The target is the putative hydrogenase nickel incorporation protein HypA from Candidatus Nitrospira inopinata.

Target sequence: MHELHLMKQVVKAVEAGLASSPGAKPLTVRLKVRLGSHMMEHEPSTIQTSFELAARGTRLEGATVEIRPFDGKGWCPRCRWDGTLEGAALCPRCGGTMLQGQEAPEVVVHEVVVEE

Starting nanobody, numbered sequentially along the chain: QVQLQESGGGTVQPGGSLKLSCSAAPEIASSIKVMGWFRQAPGQEREFVAGIELEGRIIYYADSVKGRFTISRDNAMNAVYLQMNSVKAEDTAVYYCAARRGSRVRMRLSDVDYWGQGTQVTVSS

Predicted structure:
Amino acid sequence: MHELHLMKQVVKAVEAGLASSPGAKPLTVRLKVRLGSHMMEHEPSTIQTSFELAARGTRLEGATVEIRPFDGKGWCPRCRWDGTLEGAALCPRCGGTMLQGQEAPEVVVHEVVVEE
Amino acid sequence: QVQLQESGGGTVQPGGSLKLSCSAAPEIASSIKVMGWFRQAPGQEREFVAGIELEGRIIYYADSVKGRFTISRDNAMNAVYLQMNSVKAEDTAVYYCAARRGSRVRMRLSDVDYWGQGTQVTVSS
């Protein structure tokens, strides 16, 4: 249930990002998943199945998902960067507030490969 | 004033690897939505290689490079990279960074708003 809910959020985010590209067909969705999260407790096949269920009937039907873990010690939502902070709460790249631990997102859409 | 600056070109053996970089000048960074690469071999028309839509990170590859080349983005720098692996003799060309203000990731020549100066890639045995 948790995994399916998160994958539905992923599908919604990818569809929103594709709104300006109506002819594009998603092939691969690359995700960053926080280490130590509930998502990382599952086998890759379970994650893929949850994505397939969430993608059914959407523009993402038939796409595959790839998982790339990140440690969650620092996350800049503006830069979408998972760098490690040394005592700073601000992103050294953009000056925005860094998120840490469970404040960092569990799953982030990193990239979407498409065809037309 | 240089609006797109490429680097990383050079000579590489068949089957080898090379990484190209392109950065967008701050003056255009907020207006561009797609960056990518074209290439032009001698006597050929400039052809699309790969593109990335910057906000959604939507990526498109030309069939001739799919599986061998990877386009990527530096989130903070408005820079893109082209990792060229398993290169072949037919990859020899001048590689041009390209950027556009519109959002369609598969750029055509007429869609490009900004061009780089080009960097030579030579695949030789």

All structures and effects on binding are computed estimates, and none has been tested by experiment.

With I59R in place in the first trial, predicted binding is far weaker than for the starting design. The binder's Ile59, in CDR2, lies against Glu111 and Val113 of a target strand and makes backbone hydrogen bonds with Val112 and Val114, as paired β-strands do. With arginine there, the model cannot place the binder reliably. A long, charged side chain probably suits this pairing less than a compact, nonpolar one, even with a glutamate nearby. The starting design remains the baseline.

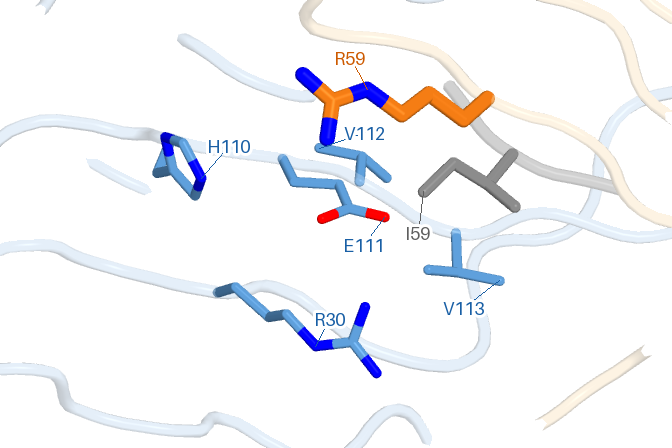
I59R beside target residues Arg30 and His110 to Val113, with the old side chain gray, the new one orange and the target's residues blue. Dashes in these pictures mark polar contacts in a single prediction; the text counts only contacts that most of the models share.

Consider G56L, which is predicted to improve binding. Gly56 in the binder's CDR2 has no consistent contact with the target, whereas leucine reaches Gly17 in a target helix. Glycine leaves the helix surface exposed, and the gain may come from covering it with a nonpolar side chain. G56L joins the baseline.

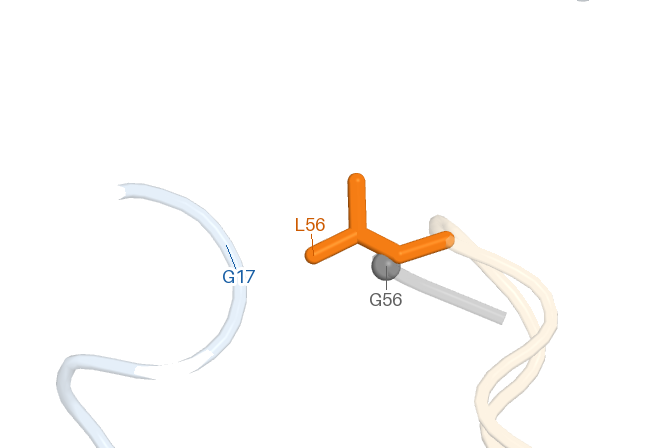
G56L beside the target's Gly17.

The next trial is I59V, and predicted affinity is maintained. Valine keeps isoleucine's contacts with the target's Glu111 and Val113, along with the backbone bonds to Val112 and Val114. Both side chains are nonpolar and branched at the β-carbon, a shape that favors strands, so isoleucine's extra carbon appears dispensable. The baseline keeps Ile59.

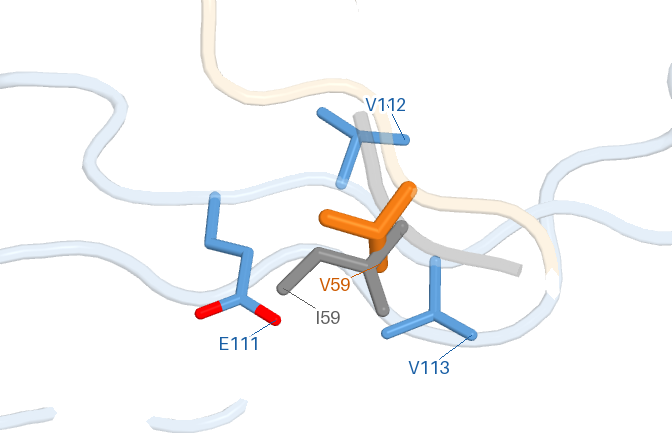
I59V with the target's Glu111, Val112 and Val113.

Modeled binding after I59Y is far weaker. Where isoleucine sits against the target's Glu111 and Val113, tyrosine gives no dependable bound arrangement. Tyrosine is generally comfortable in strands, so the likelier difficulty is fitting its large ring and polar tip here. The change is dropped.

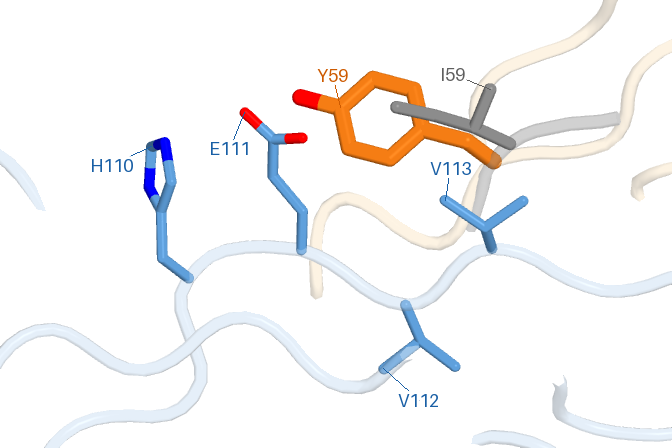
I59Y with target residues His110 to Val113.

With R57T in place, binding is expected to be weaker than for the baseline. The binder's Arg57, in CDR2, rests on the target's His110 and Glu111 and bonds to the backbone of Val112. Threonine keeps that bond and the Glu111 contact but no longer reaches His110. Elsewhere, the binder's Tyr60 loses contact with the target's Glu115, while the binder's Arg104 gains a hydrogen bond to the backbone of the target's Gly17. Arginine's reach along the strand seems to be worth more than that new bond, and Arg57 stays.

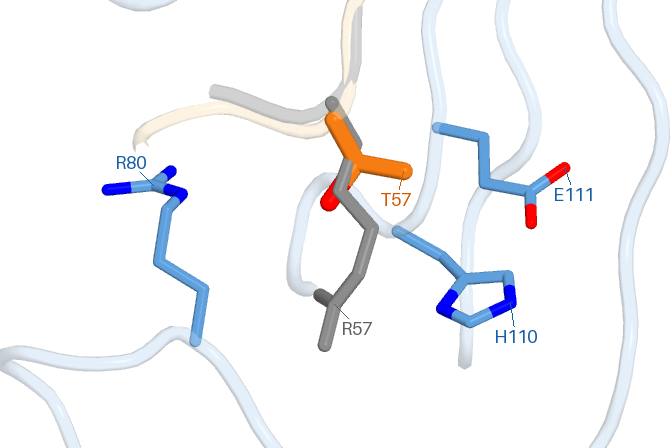
R57T with the target's Arg80, His110 and Glu111.

Consider I59T, which is predicted to worsen binding. The model no longer settles on a complex, so the strand contacts of Ile59 cannot be followed. Threonine has nearly the shape of the tolerated valine, with a hydroxyl replacing one methyl group. This suggests that branching alone is insufficient and that the side chain next to the target's Val113 must also be nonpolar. The baseline is unchanged.

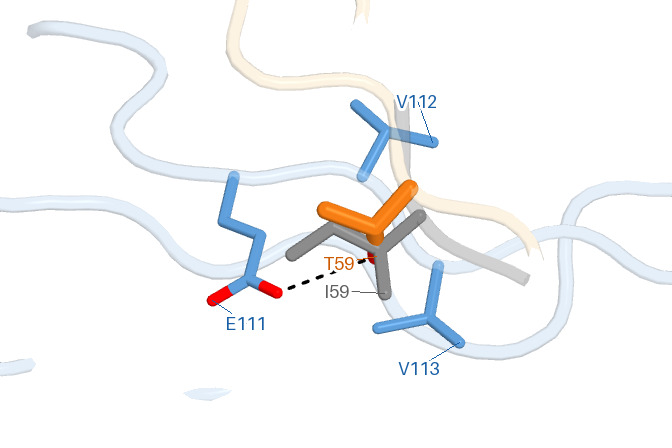
I59T with the target's Glu111, Val112 and Val113.

The next trial is I58F/Y60K, both in CDR2, and predicted affinity falls. The binder's Ile58 touches Gly17 and Leu18 on the target helix and Val114 on the strand. Phenylalanine keeps the helix contacts but trades Val114 for Val112. Tyr60 lies against the target's Val114 and Glu115, while lysine keeps Val114 and meets Glu115 through a salt bridge. The ring may fit poorly between helix and strand, or an exposed salt bridge may not repay the loss of tyrosine's surface. The trial cannot separate these effects, and neither change is kept.

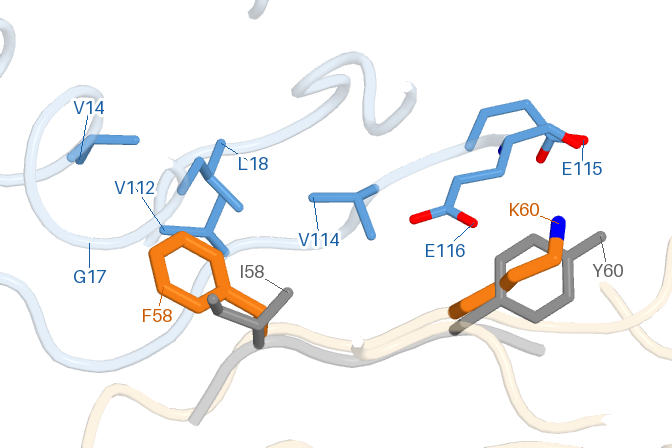
I58F/Y60K with the target's Val14, Gly17, Leu18, Val112 and Val114 to Glu116.

Computed binding after R57P is weaker. Arginine's contacts with the target's His110 and Glu111 and its backbone bond to Val112 give way to an uncertain placement of the binder. Proline has no amide hydrogen and restricts the backbone, so it plausibly disturbs strand pairing as well as giving up arginine's reach. The baseline keeps Arg57.

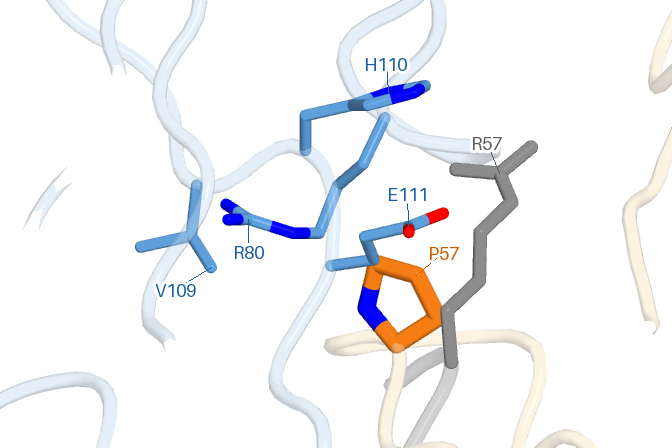
R57P with the target's Arg80, Val109, His110 and Glu111.

With L56F/Y60P in place, predicted binding is far weaker than for the baseline. Beforehand, the binder's Leu56 covers the target's Gly17, and Tyr60 meets Val114 and Glu115. Afterward, no trustworthy complex emerges. Proline could distort the end of the paired strand, and phenylalanine could crowd the helix, but either or both may be responsible. Both are discarded.

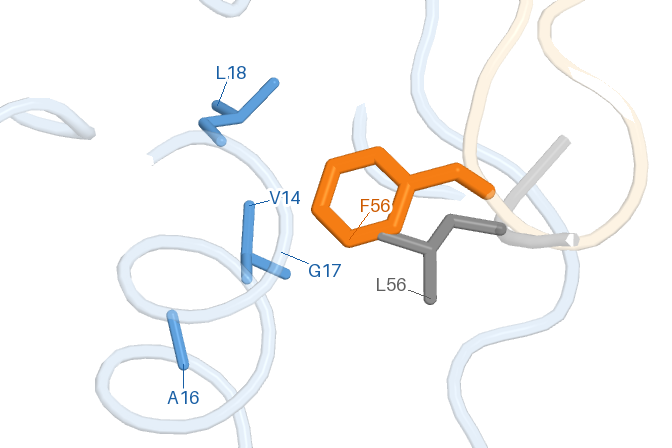
L56F, with the variant laid onto the earlier design's pose, beside the target's Val14, Ala16, Gly17 and Leu18.

Consider S103P, which leaves predicted binding about the same. Ser103, in the binder's CDR3, only grazes Ser20 and Ser21 in a target loop. Proline makes fuller contact with Ser20, but a small contact with a polar residue at the rim of the interface probably adds little. The change is not carried forward.

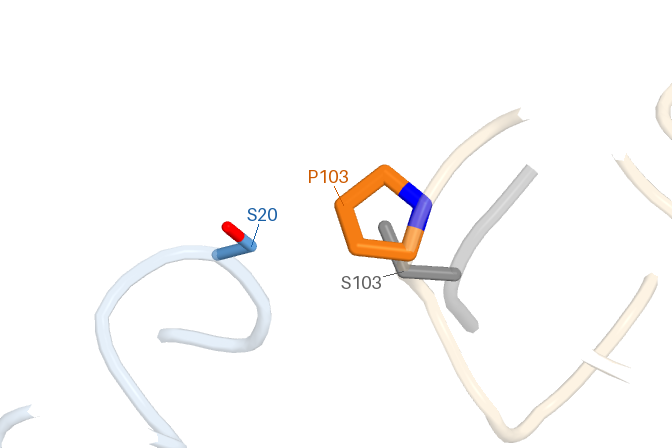
S103P beside the target's Ser20.

The next trial is E55G/S103R, and predicted affinity improves. Position 55 in CDR2 only brushes the target's Arg80, whether as glutamate or glycine, and Arg103 is as marginal at Ser20 and Ser21 as serine is. These direct contacts do not explain the gain. The visible difference is that the binder's Leu56 now lies against the target's Val109. A flexible glycine next door might let it settle there, though neither change is tested alone. Both enter the baseline.

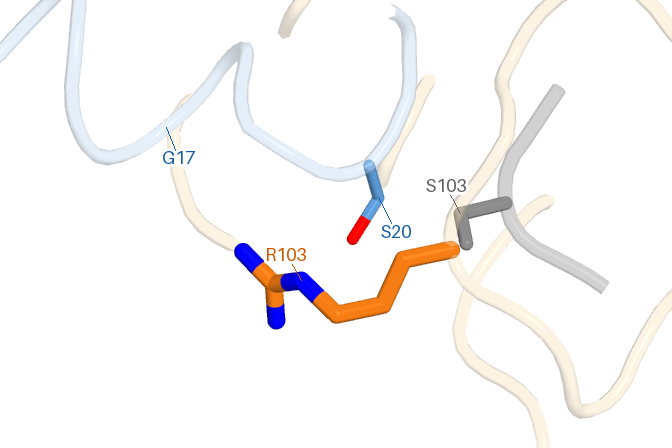
S103R beside the target's Gly17 and Ser20.

Modeled binding after L56P/R104F is far weaker. Proline gives up leucine's contact with the target's Val109 and merely skims Gly17 and His110. In CDR3, Arg104 has only glancing contact with the target's Ser20 and Ser21, and phenylalanine has the same with Ser21 alone. The binder's Ile58 also loses the target's Gly17, and framework residue Asn75 loses the target's Trp81. The pattern suggests that a shorter, stiffer residue at 56 unseats CDR2, but a contribution from R104F cannot be excluded. Neither is kept.

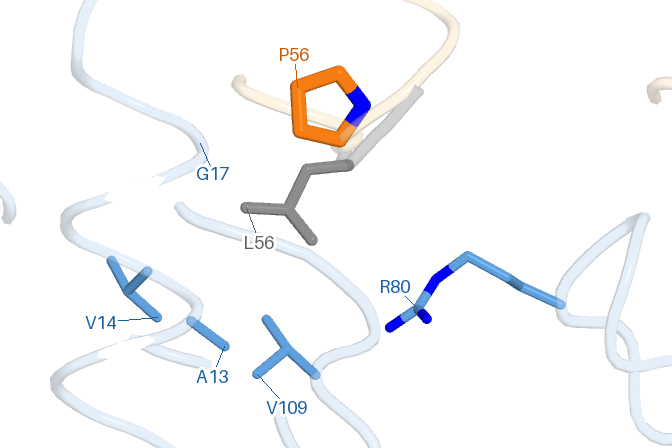
L56P with the target's Ala13, Val14, Gly17, Arg80 and Val109.

With R106K in place, binding is expected to be about the same as for the baseline. Arg106, in the binder's CDR3, both lies against the target's terminal Glu116 and forms a salt bridge with it. Lysine retains only the salt bridge, which suggests that the positive charge matters more than the particular side chain. Arg106 stays.

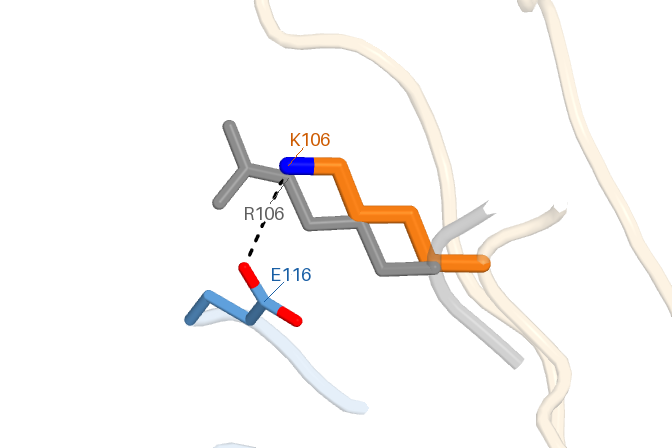
R106K beside the target's Glu116.

Consider I58T, which is predicted to worsen binding greatly. The binder's Ile58 spans the target's Gly17, Leu18 and Val114, and with threonine the model finds no convincing way to seat the binder. Threonine is smaller and would bring a hydroxyl into a nonpolar patch, so it probably both underfills the site and costs more to bury. The baseline keeps Ile58.

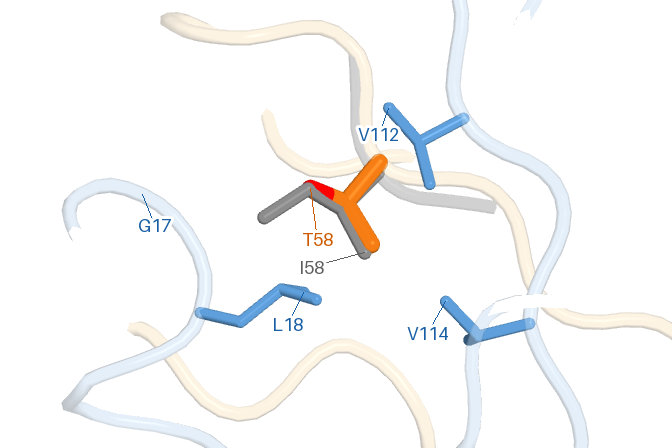
I58T with the target's Gly17, Leu18, Val112 and Val114.

The next trial is Y60L, and predicted affinity improves greatly. Leucine touches the same target residues as tyrosine does in the baseline: Val114, Glu115 and Glu116. In CDR3, the binder's Val105 gains a backbone hydrogen bond to the target's Ser21. The smaller, aliphatic side chain may fit Val114 more snugly and let CDR3 approach, although the contacts alone do not account for so large a gain. Y60L joins the baseline.

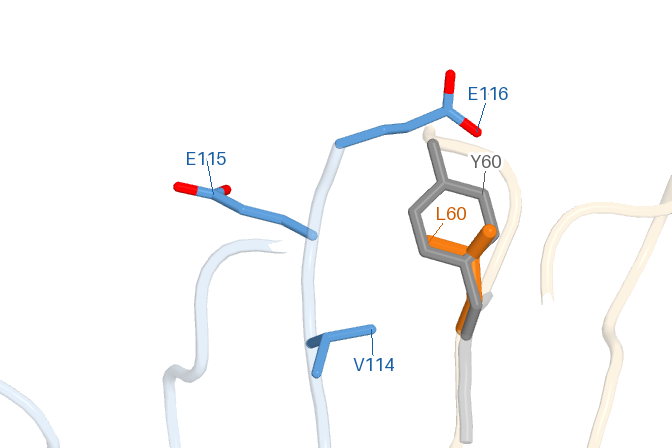
Y60L with the target's Val114, Glu115 and Glu116.

The best design overall carries E55G/G56L/Y60L/S103R. It is predicted to bind far better than the starting nanobody, and its interface is modeled with confidence.

Final sequence: QVQLQESGGGTVQPGGSLKLSCSAAPEIASSIKVMGWFRQAPGQEREFVAGIELGLRIILYADSVKGRFTISRDNAMNAVYLQMNSVKAEDTAVYYCAARRGRRVRMRLSDVDYWGQGTQVTVSS

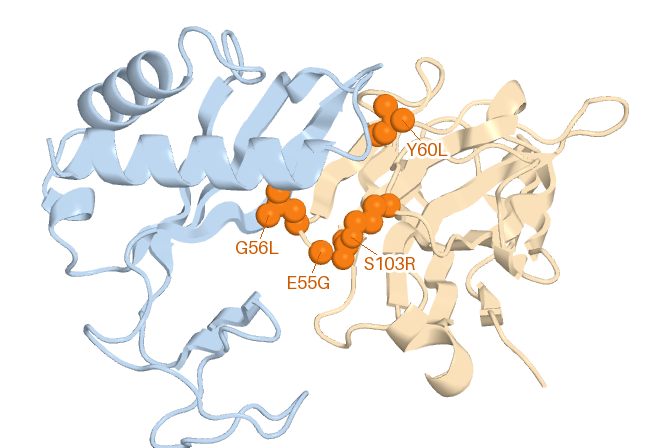
The whole final complex, with the target pale blue, the binder pale orange and the side chains that differ from the start as orange spheres.

The predictions favor a binder whose CDR2 pairs with the target strand, with positions 57 and 59 bonding to the backbone of Val112 and Val114. Position 59 needs a nonpolar, β-branched side chain, either isoleucine or valine. Position 58 does best with isoleucine between the target's Leu18 and Val114, and 57 with an arginine that reaches His110 and Glu111. Leucine is favored at both ends of this segment, at 56 against the target's Val109 and at 60 against Val114 to Glu116.

Around that core, the model accepts either arginine or lysine at 106 to pair with the target's Glu116. The binder's framework adds Tyr61 against Val113, Lys66 in a salt bridge with Glu115 and Asn75 against Trp81, though no trial changes them. Gly55, whose backbone bonds to the target's Arg80 in the final model, and Arg103 are supported only as a pair.

The predictions argue against threonine at 57, 58 or 59, arginine or tyrosine at 59, and proline at 57. Proline at 56 or 60 and phenylalanine at 56 or 58 also look risky, although each appears only alongside a second change.